Substitutions in a minibinder against a Pantoea XRE family protein

The target is a putative plasmid maintenance system antidote protein of the XRE family, from Pantoea.

Target sequence: MLSVTIMKNSGVFMDGRTSPGQFLAYLMAEQDISVELFCRLAGLDNAAVWSLLSDQLPVTQEVADRLGKVFHSPGFWLIRQAMWELKQPAADDLRD

Starting binder: MSARERRIRKLRTALRANIRFVSEIEEKDFGGAFTREELVEEAIERGEDLLETIEELREELAQQ

Folding the sequences together gives this model.
């Protein structure tokens, strides 16, 4: 069925190539879950879900707990956020 | 503080998230698309990669 290679290409194994929002959109499309339904299942408001899908709202522990209720597990979402952040340029240019 | 020190902190945060993920793995994850063994193996590989990167950065800092 699903292979490790396919899962790695979809970002399941957390290499940081796929943002949390991109992977959330993928899962919702794969399971035919609308934004409206996802809001109810996760307990997130509409604006928050759209912000997550556009990578404007970071996956915090609270967000991860809500995502984990629909797409197990909270730790999975936390590692996806952390790995994606590692692939991003430095947020600021602090120089010591 | 420094860019390398901030990156090490981010790597350690990712390592803690990886450990939490391992503690949460169930046989039914993603509707059975993955076995527990597959997820554990990938989590181990990810943890090893993170630790290796942390050690490389620490060595670079020691040479600065």

All structures and binding outcomes here are computed predictions, not measurements.

The first candidate makes two substitutions in the binder, Glu24Tyr and Asp29His. Glu24, in the first helix, hydrogen-bonds to target His72, Ser73 and Gly75, while Asp29, in the loop, bonds to target His72. The candidate ranks far lower than the start, which remains the baseline. No reliable bound arrangement emerges, possibly because the two rings cannot reproduce the carboxylates' hydrogen bonds.

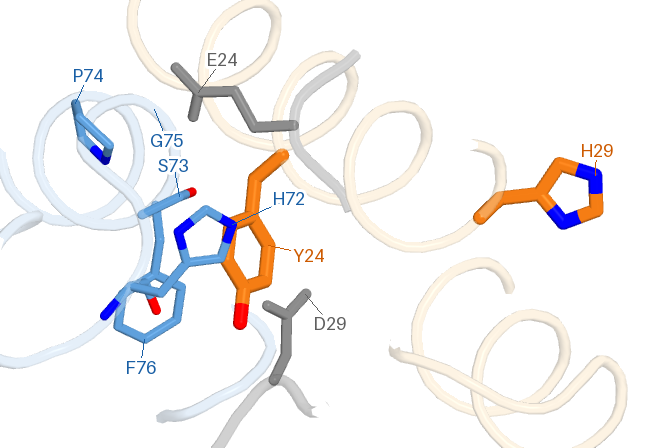
Glu24Tyr and Asp29His overlaid on the earlier pose near target His72 to Phe76, with old side chains gray, new ones orange and target residues blue. The close-ups each come from a single predicted structure, whose polar contacts are dashed; the description keeps to bonds found in a majority of the models.

Next come Arg20Gln and Gly31Ser. Arg20, in the first helix, forms a salt bridge with target Asp65 and touches target Gly75 and Leu78; loop residue Gly31 has no stable partner. Computed binding goes up, and this becomes the baseline. Gln20 keeps only target Gly75, and Ser31 grazes target His72. The salt bridge appears dispensable, but these contacts do not explain the gain.

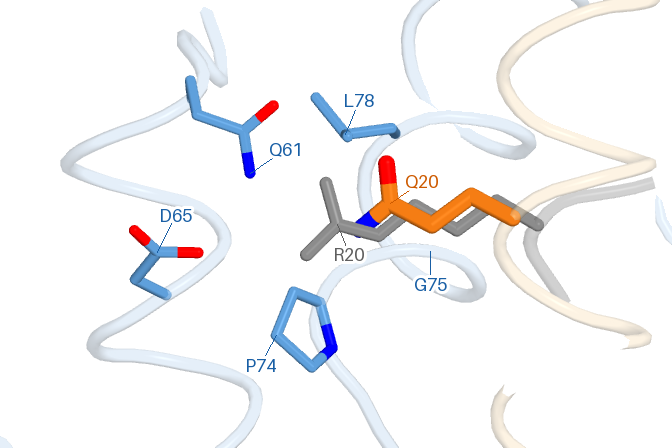
Arg20Gln near target Asp65, Gly75 and Leu78.

Lys10Arg changes a first-helix residue resting against target Leu86. The result is a large predicted loss. The binder can no longer be placed with confidence; since the charge is unchanged, arginine's broader tip may fit poorly.

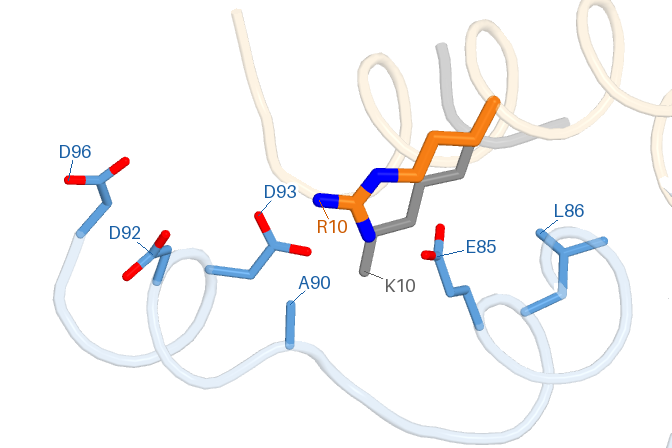
Lys10Arg near target Glu85, Leu86 and Asp93.

In the second helix, Glu42Gln alters a residue lying against target Phe13 and Met14. This candidate ranks higher and is carried forward. Gln42 retains only the contact with target Phe13, so the benefit may come from removing a charge beside nonpolar side chains.

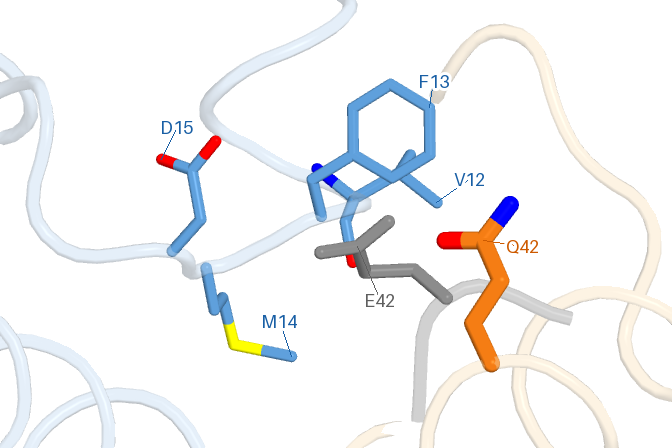
Glu42Gln near target Phe13, Met14 and Asp15.

Glu24Gln is paired with Phe30Trp. Glu24 hydrogen-bonds to target Ser73 and the backbone of Gly75, and loop residue Phe30 touches target His72, Ser73 and Phe76. Computed binding goes down sharply, leaving no dependable pose. A weaker hydrogen-bond acceptor or an oversized ring could be responsible.

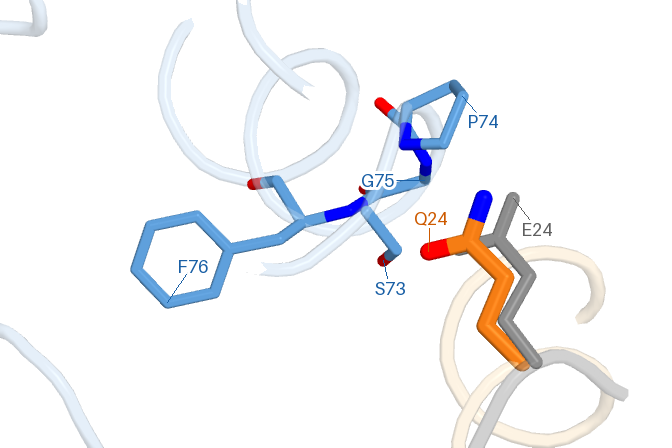
Glu24Gln overlaid on the earlier pose near target Ser73 and Gly75.

Glu38Asp, Gln42Ser, Glu45Ile and Arg46Phe all fall in the second helix. Glu38 and Glu45 have no lasting contacts, and Gln42 touches target Phe13. Arg46 bonds to that residue's backbone and lies against target Met14, Ile79 and Met83. The set brings a predicted gain and becomes the baseline.

Asp38 now meets target Met7, Ser42 and Ile45 have no steady partners, and Phe46 sits on target Ile79, Arg80 and Met83. The binder also shifts, with its Phe30 now against target Ile33, Leu41 and Val70. A phenyl ring at position 46 plausibly suits its largely nonpolar patch, though no single substitution can be credited.

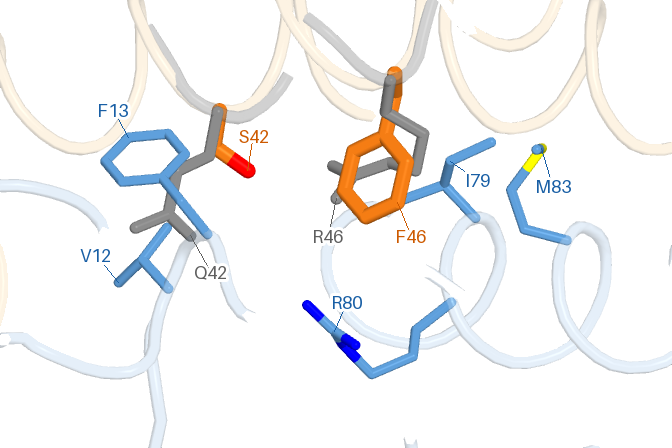
Arg46Phe and Gln42Ser near target Phe13, Ile79, Arg80 and Met83, with the old binder overlaid on the new pose.

Arg7His and Asp38Glu replace a first-helix residue that grazes target Leu86 and the aspartate on target Met7. Together they are expected to hurt considerably. His7 keeps the faint contact, but Glu38 loses its partner and binder Glu24 loses its backbone bond to target His72. The shorter acid may fit this pose better, although His7 could also contribute.

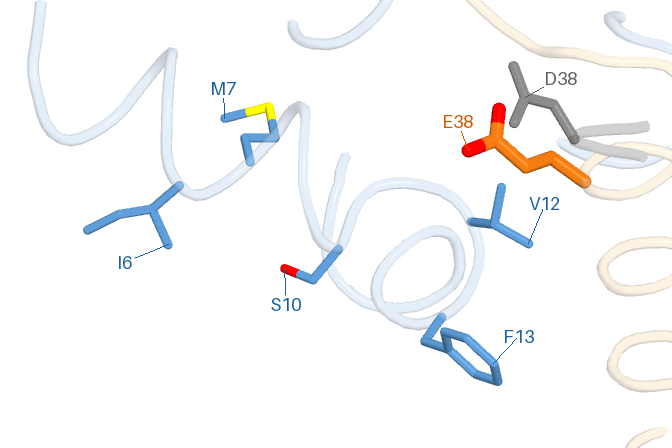
Asp38Glu near target Ile6, Met7 and Ser10.

Another candidate combines Thr13Leu, Asn18Val, Phe21Tyr and Phe30Asp. In the first helix, Thr13 brushes target Ala82, Asn18 touches target Ile79, and Phe21 covers target His72, Gly75, Phe76 and Ile79. Phe30 occupies its nonpolar patch and makes a backbone bond with target Lys69. The candidate ranks far lower. The binder moves, and although the helix positions keep most partners, Asp30 has none. Replacing a packed ring with a charge is a likely cost.

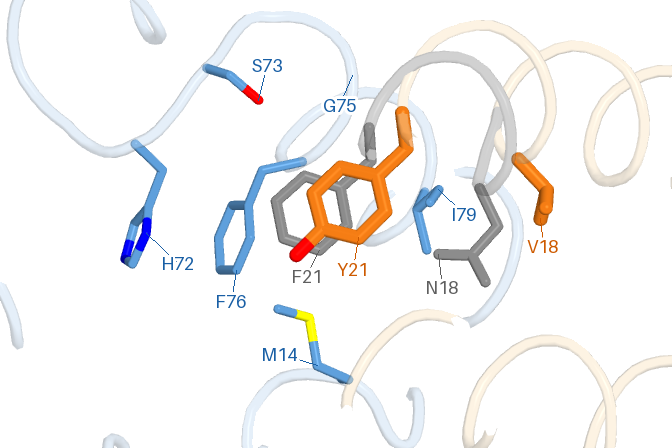
Phe21Tyr and Asn18Val near target His72, Gly75, Phe76 and Ile79.

Ala33Ile and Asp38Leu change the loop residue touching target Gln31 and the helix residue touching target Met7. Computed binding goes down. Ile33 keeps its partner, whereas Leu38 only skims target Ile6 and Ser10, suggesting that the added nonpolar bulk finds little to pack against.

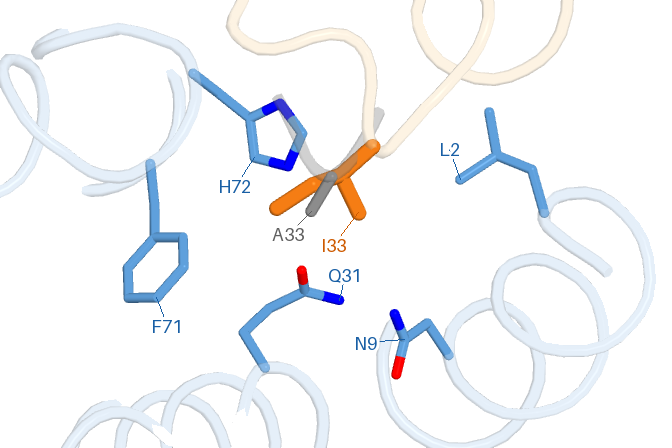
Ala33Ile near target Gln31 and Phe71.

Ile25Thr, Phe30Thr, Ser42Arg and Phe46Tyr come together. Loop residue Ile25 grazes target His72 and Ser42 is unengaged, while the phenylalanines occupy the patches around target Val70 and Met83. The predicted loss is large, with no trustworthy pose. Making both packing residues more polar may be the cause.

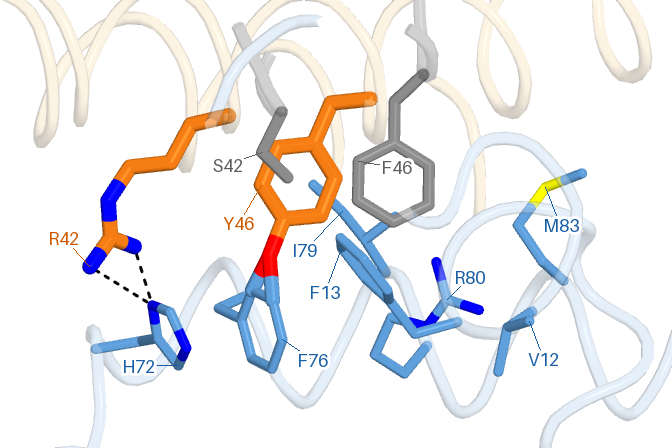
Phe46Tyr and Ser42Arg near target Phe13, Ile79, Arg80 and Met83.

Phe30Leu and Glu41Asp alter the ring on target Ile33, Leu41 and Val70 and a second-helix residue without stable contacts. This pair ranks far lower. The binder shifts and Leu30 merely brushes target His72 and Ser73. Asp41 stays unengaged, which points to position 30: nonpolar character alone seems insufficient there.

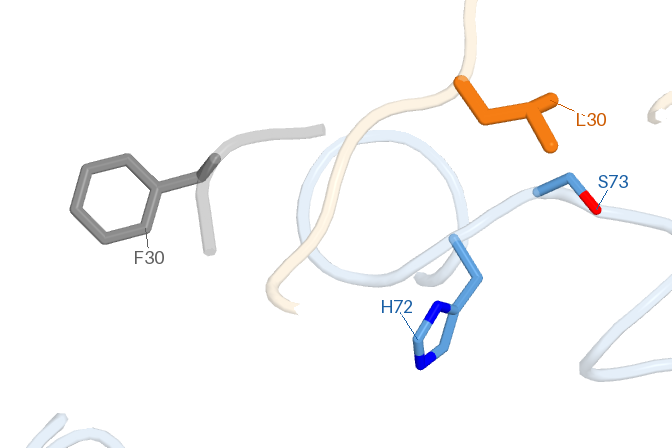
Phe30Leu near target His72 and Ser73, with the old binder overlaid on the new pose.

Ala17Val accompanies Ser31Tyr. Ala17, in the first helix, sits against target Leu78 and Ile79; Ser31 hydrogen-bonds to the backbone of target Val70 and touches target Phe71. Computed binding drops steeply. Val17 keeps both partners, but Tyr31 bonds to the backbone of target His72 instead. Serine's small hydroxyl side chain probably helps hold the loop in register, though crowding by valine is not excluded.

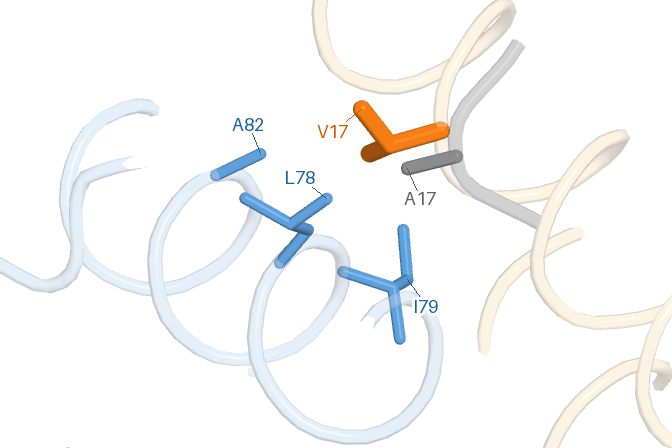
Ala17Val near target Leu78, Ile79 and Ala82.

The next candidate carries Asn18Leu, Phe34Lys, Leu39Ala and Asp49Glu. Asn18 touches target Ile79, and loop residue Phe34 contacts target Leu27, Phe71, His72 and Phe76. In the second helix, Leu39 meets target His72 and Phe76, while Asp49 touches target Met83 and forms a salt bridge with target Lys87. The combination is expected to hurt. In a shifted pose, Leu18 and Glu49 keep those partners, but Lys34 retains only target His72 and Ala39 none, so lost nonpolar packing is the likely reason.

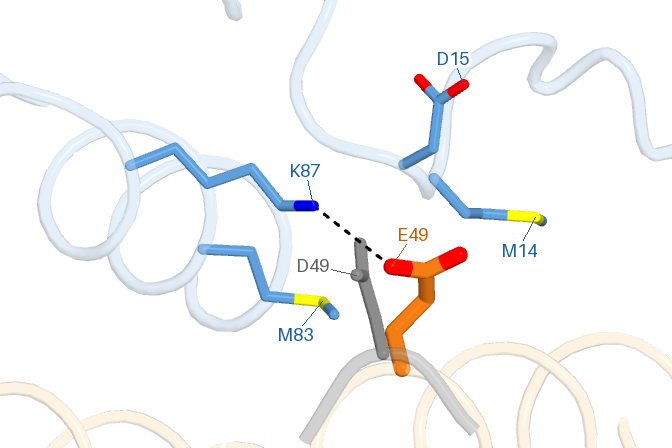
Asp49Glu near target Asp15, Met83 and Lys87.

Phe30Trp returns alongside second-helix substitutions Glu37Phe, Ser42Thr and Leu50Met. Phe30 lies on the patch around target Val70, Leu50 touches target Met83, and the other two lack steady contacts. The candidate ranks lower. Met50 keeps its partner, Thr42 reaches target Phe13 and Phe37 stays unengaged. The binder shifts and Trp30 lands on target His72 and Ser73, perhaps too large for phenylalanine's site.

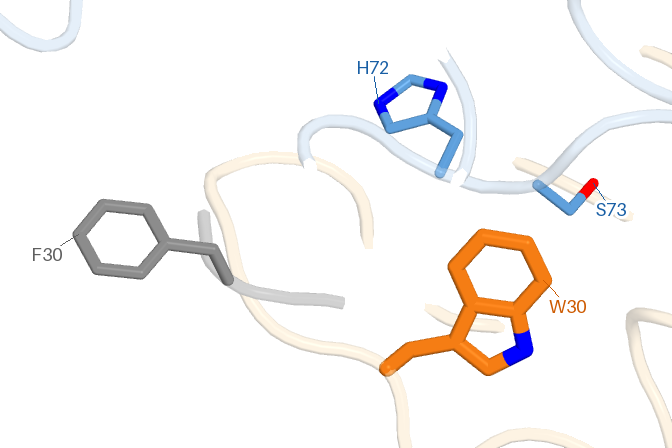
Phe30Trp near target His72 and Ser73, with the old binder overlaid on the new pose.

Glu24Gln is now combined with Glu27Phe, Lys28Phe and Ser31Glu. Glu24 bonds to target His72, Ser73 and Gly75, and Ser31 to target Val70; loop residues Glu27 and Lys28 only skim the target around His72. A large predicted loss follows, and no convincing complex forms. Disturbing two hydrogen-bonding positions at once could account for it.

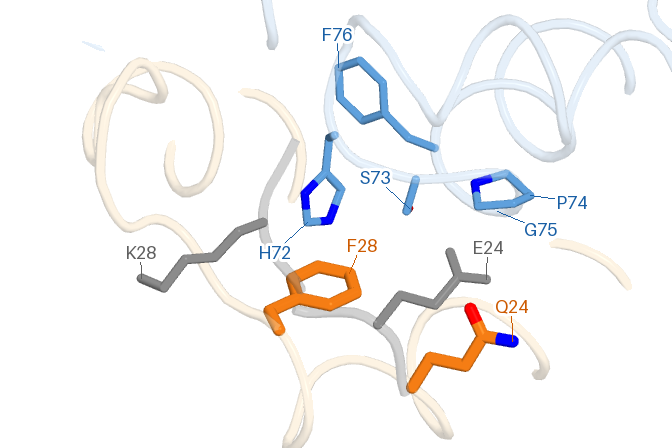
Glu24Gln and Lys28Phe overlaid on the earlier pose near target His72, Ser73 and Gly75.

Glu27Arg, Phe30Tyr, Leu39Ala and Ser42Glu make up another candidate. Phe30 rests by target Val70 and Leu39 against target His72 and Phe76, while Glu27 and Ser42 make little or no contact. Computed binding goes far down. The binder repositions and Glu42 meets target Phe76, but the other three have no stable partners. Lost packing at positions 30 and 39 is a plausible explanation.

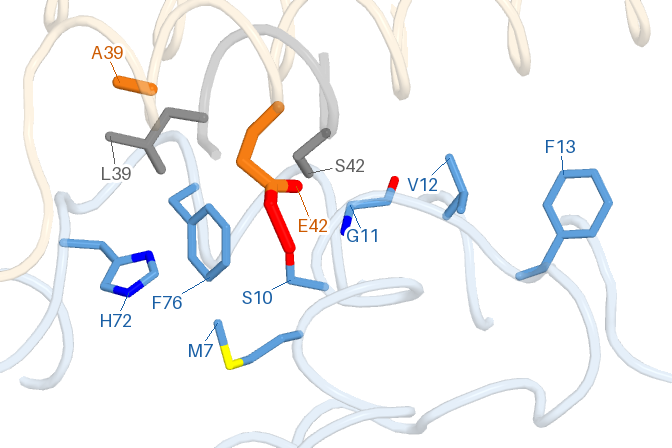
Ser42Glu and Leu39Ala near target Phe13, His72 and Phe76.

The best design overall carries Arg20Gln, Gly31Ser, Glu38Asp, Glu42Ser (by way of glutamine), Glu45Ile and Arg46Phe, and ranks far higher than the start in predicted binding.

Final binder: MSARERRIRKLRTALRANIQFVSEIEEKDFSGAFTREDLVESAIIFGEDLLETIEELREELAQQ

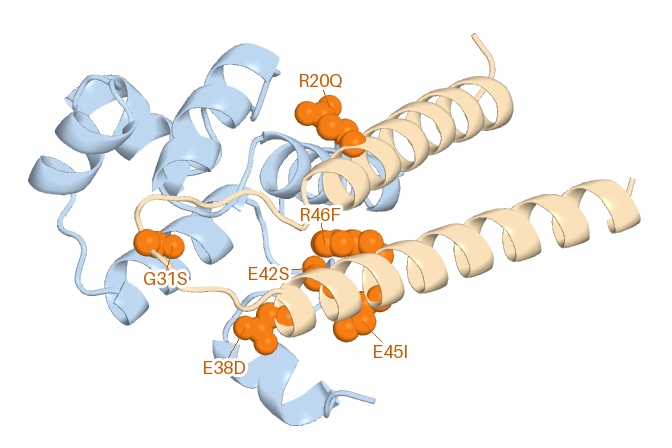
The whole final complex, with the target pale blue, the binder pale orange and side chains that differ from the start as orange spheres.

The predictions favor a binder that covers the target's nonpolar surfaces. Binder Phe21, Phe34 and Leu39 gather around target His72 and Phe76, binder Phe46 and Leu50 cover target Met83, and binder Phe30 reaches target Ile33, Leu41 and Val70. Polar contacts frame this packing: binder Glu24 bonds to target His72, Ser73 and Gly75, binder Ser31 to the backbone of target Val70, and binder Asp49 pairs with target Lys87.

Elsewhere on the binder, the predictions favor lysine over arginine at position 10, a neutral residue at 42 and, less certainly, aspartate at 38. They disfavor replacing Glu24 or Phe30, even with similar residues, enlarging Ser31, or stripping nonpolar bulk from positions 34 and 39, although these cautions all rest on substitutions made in combination.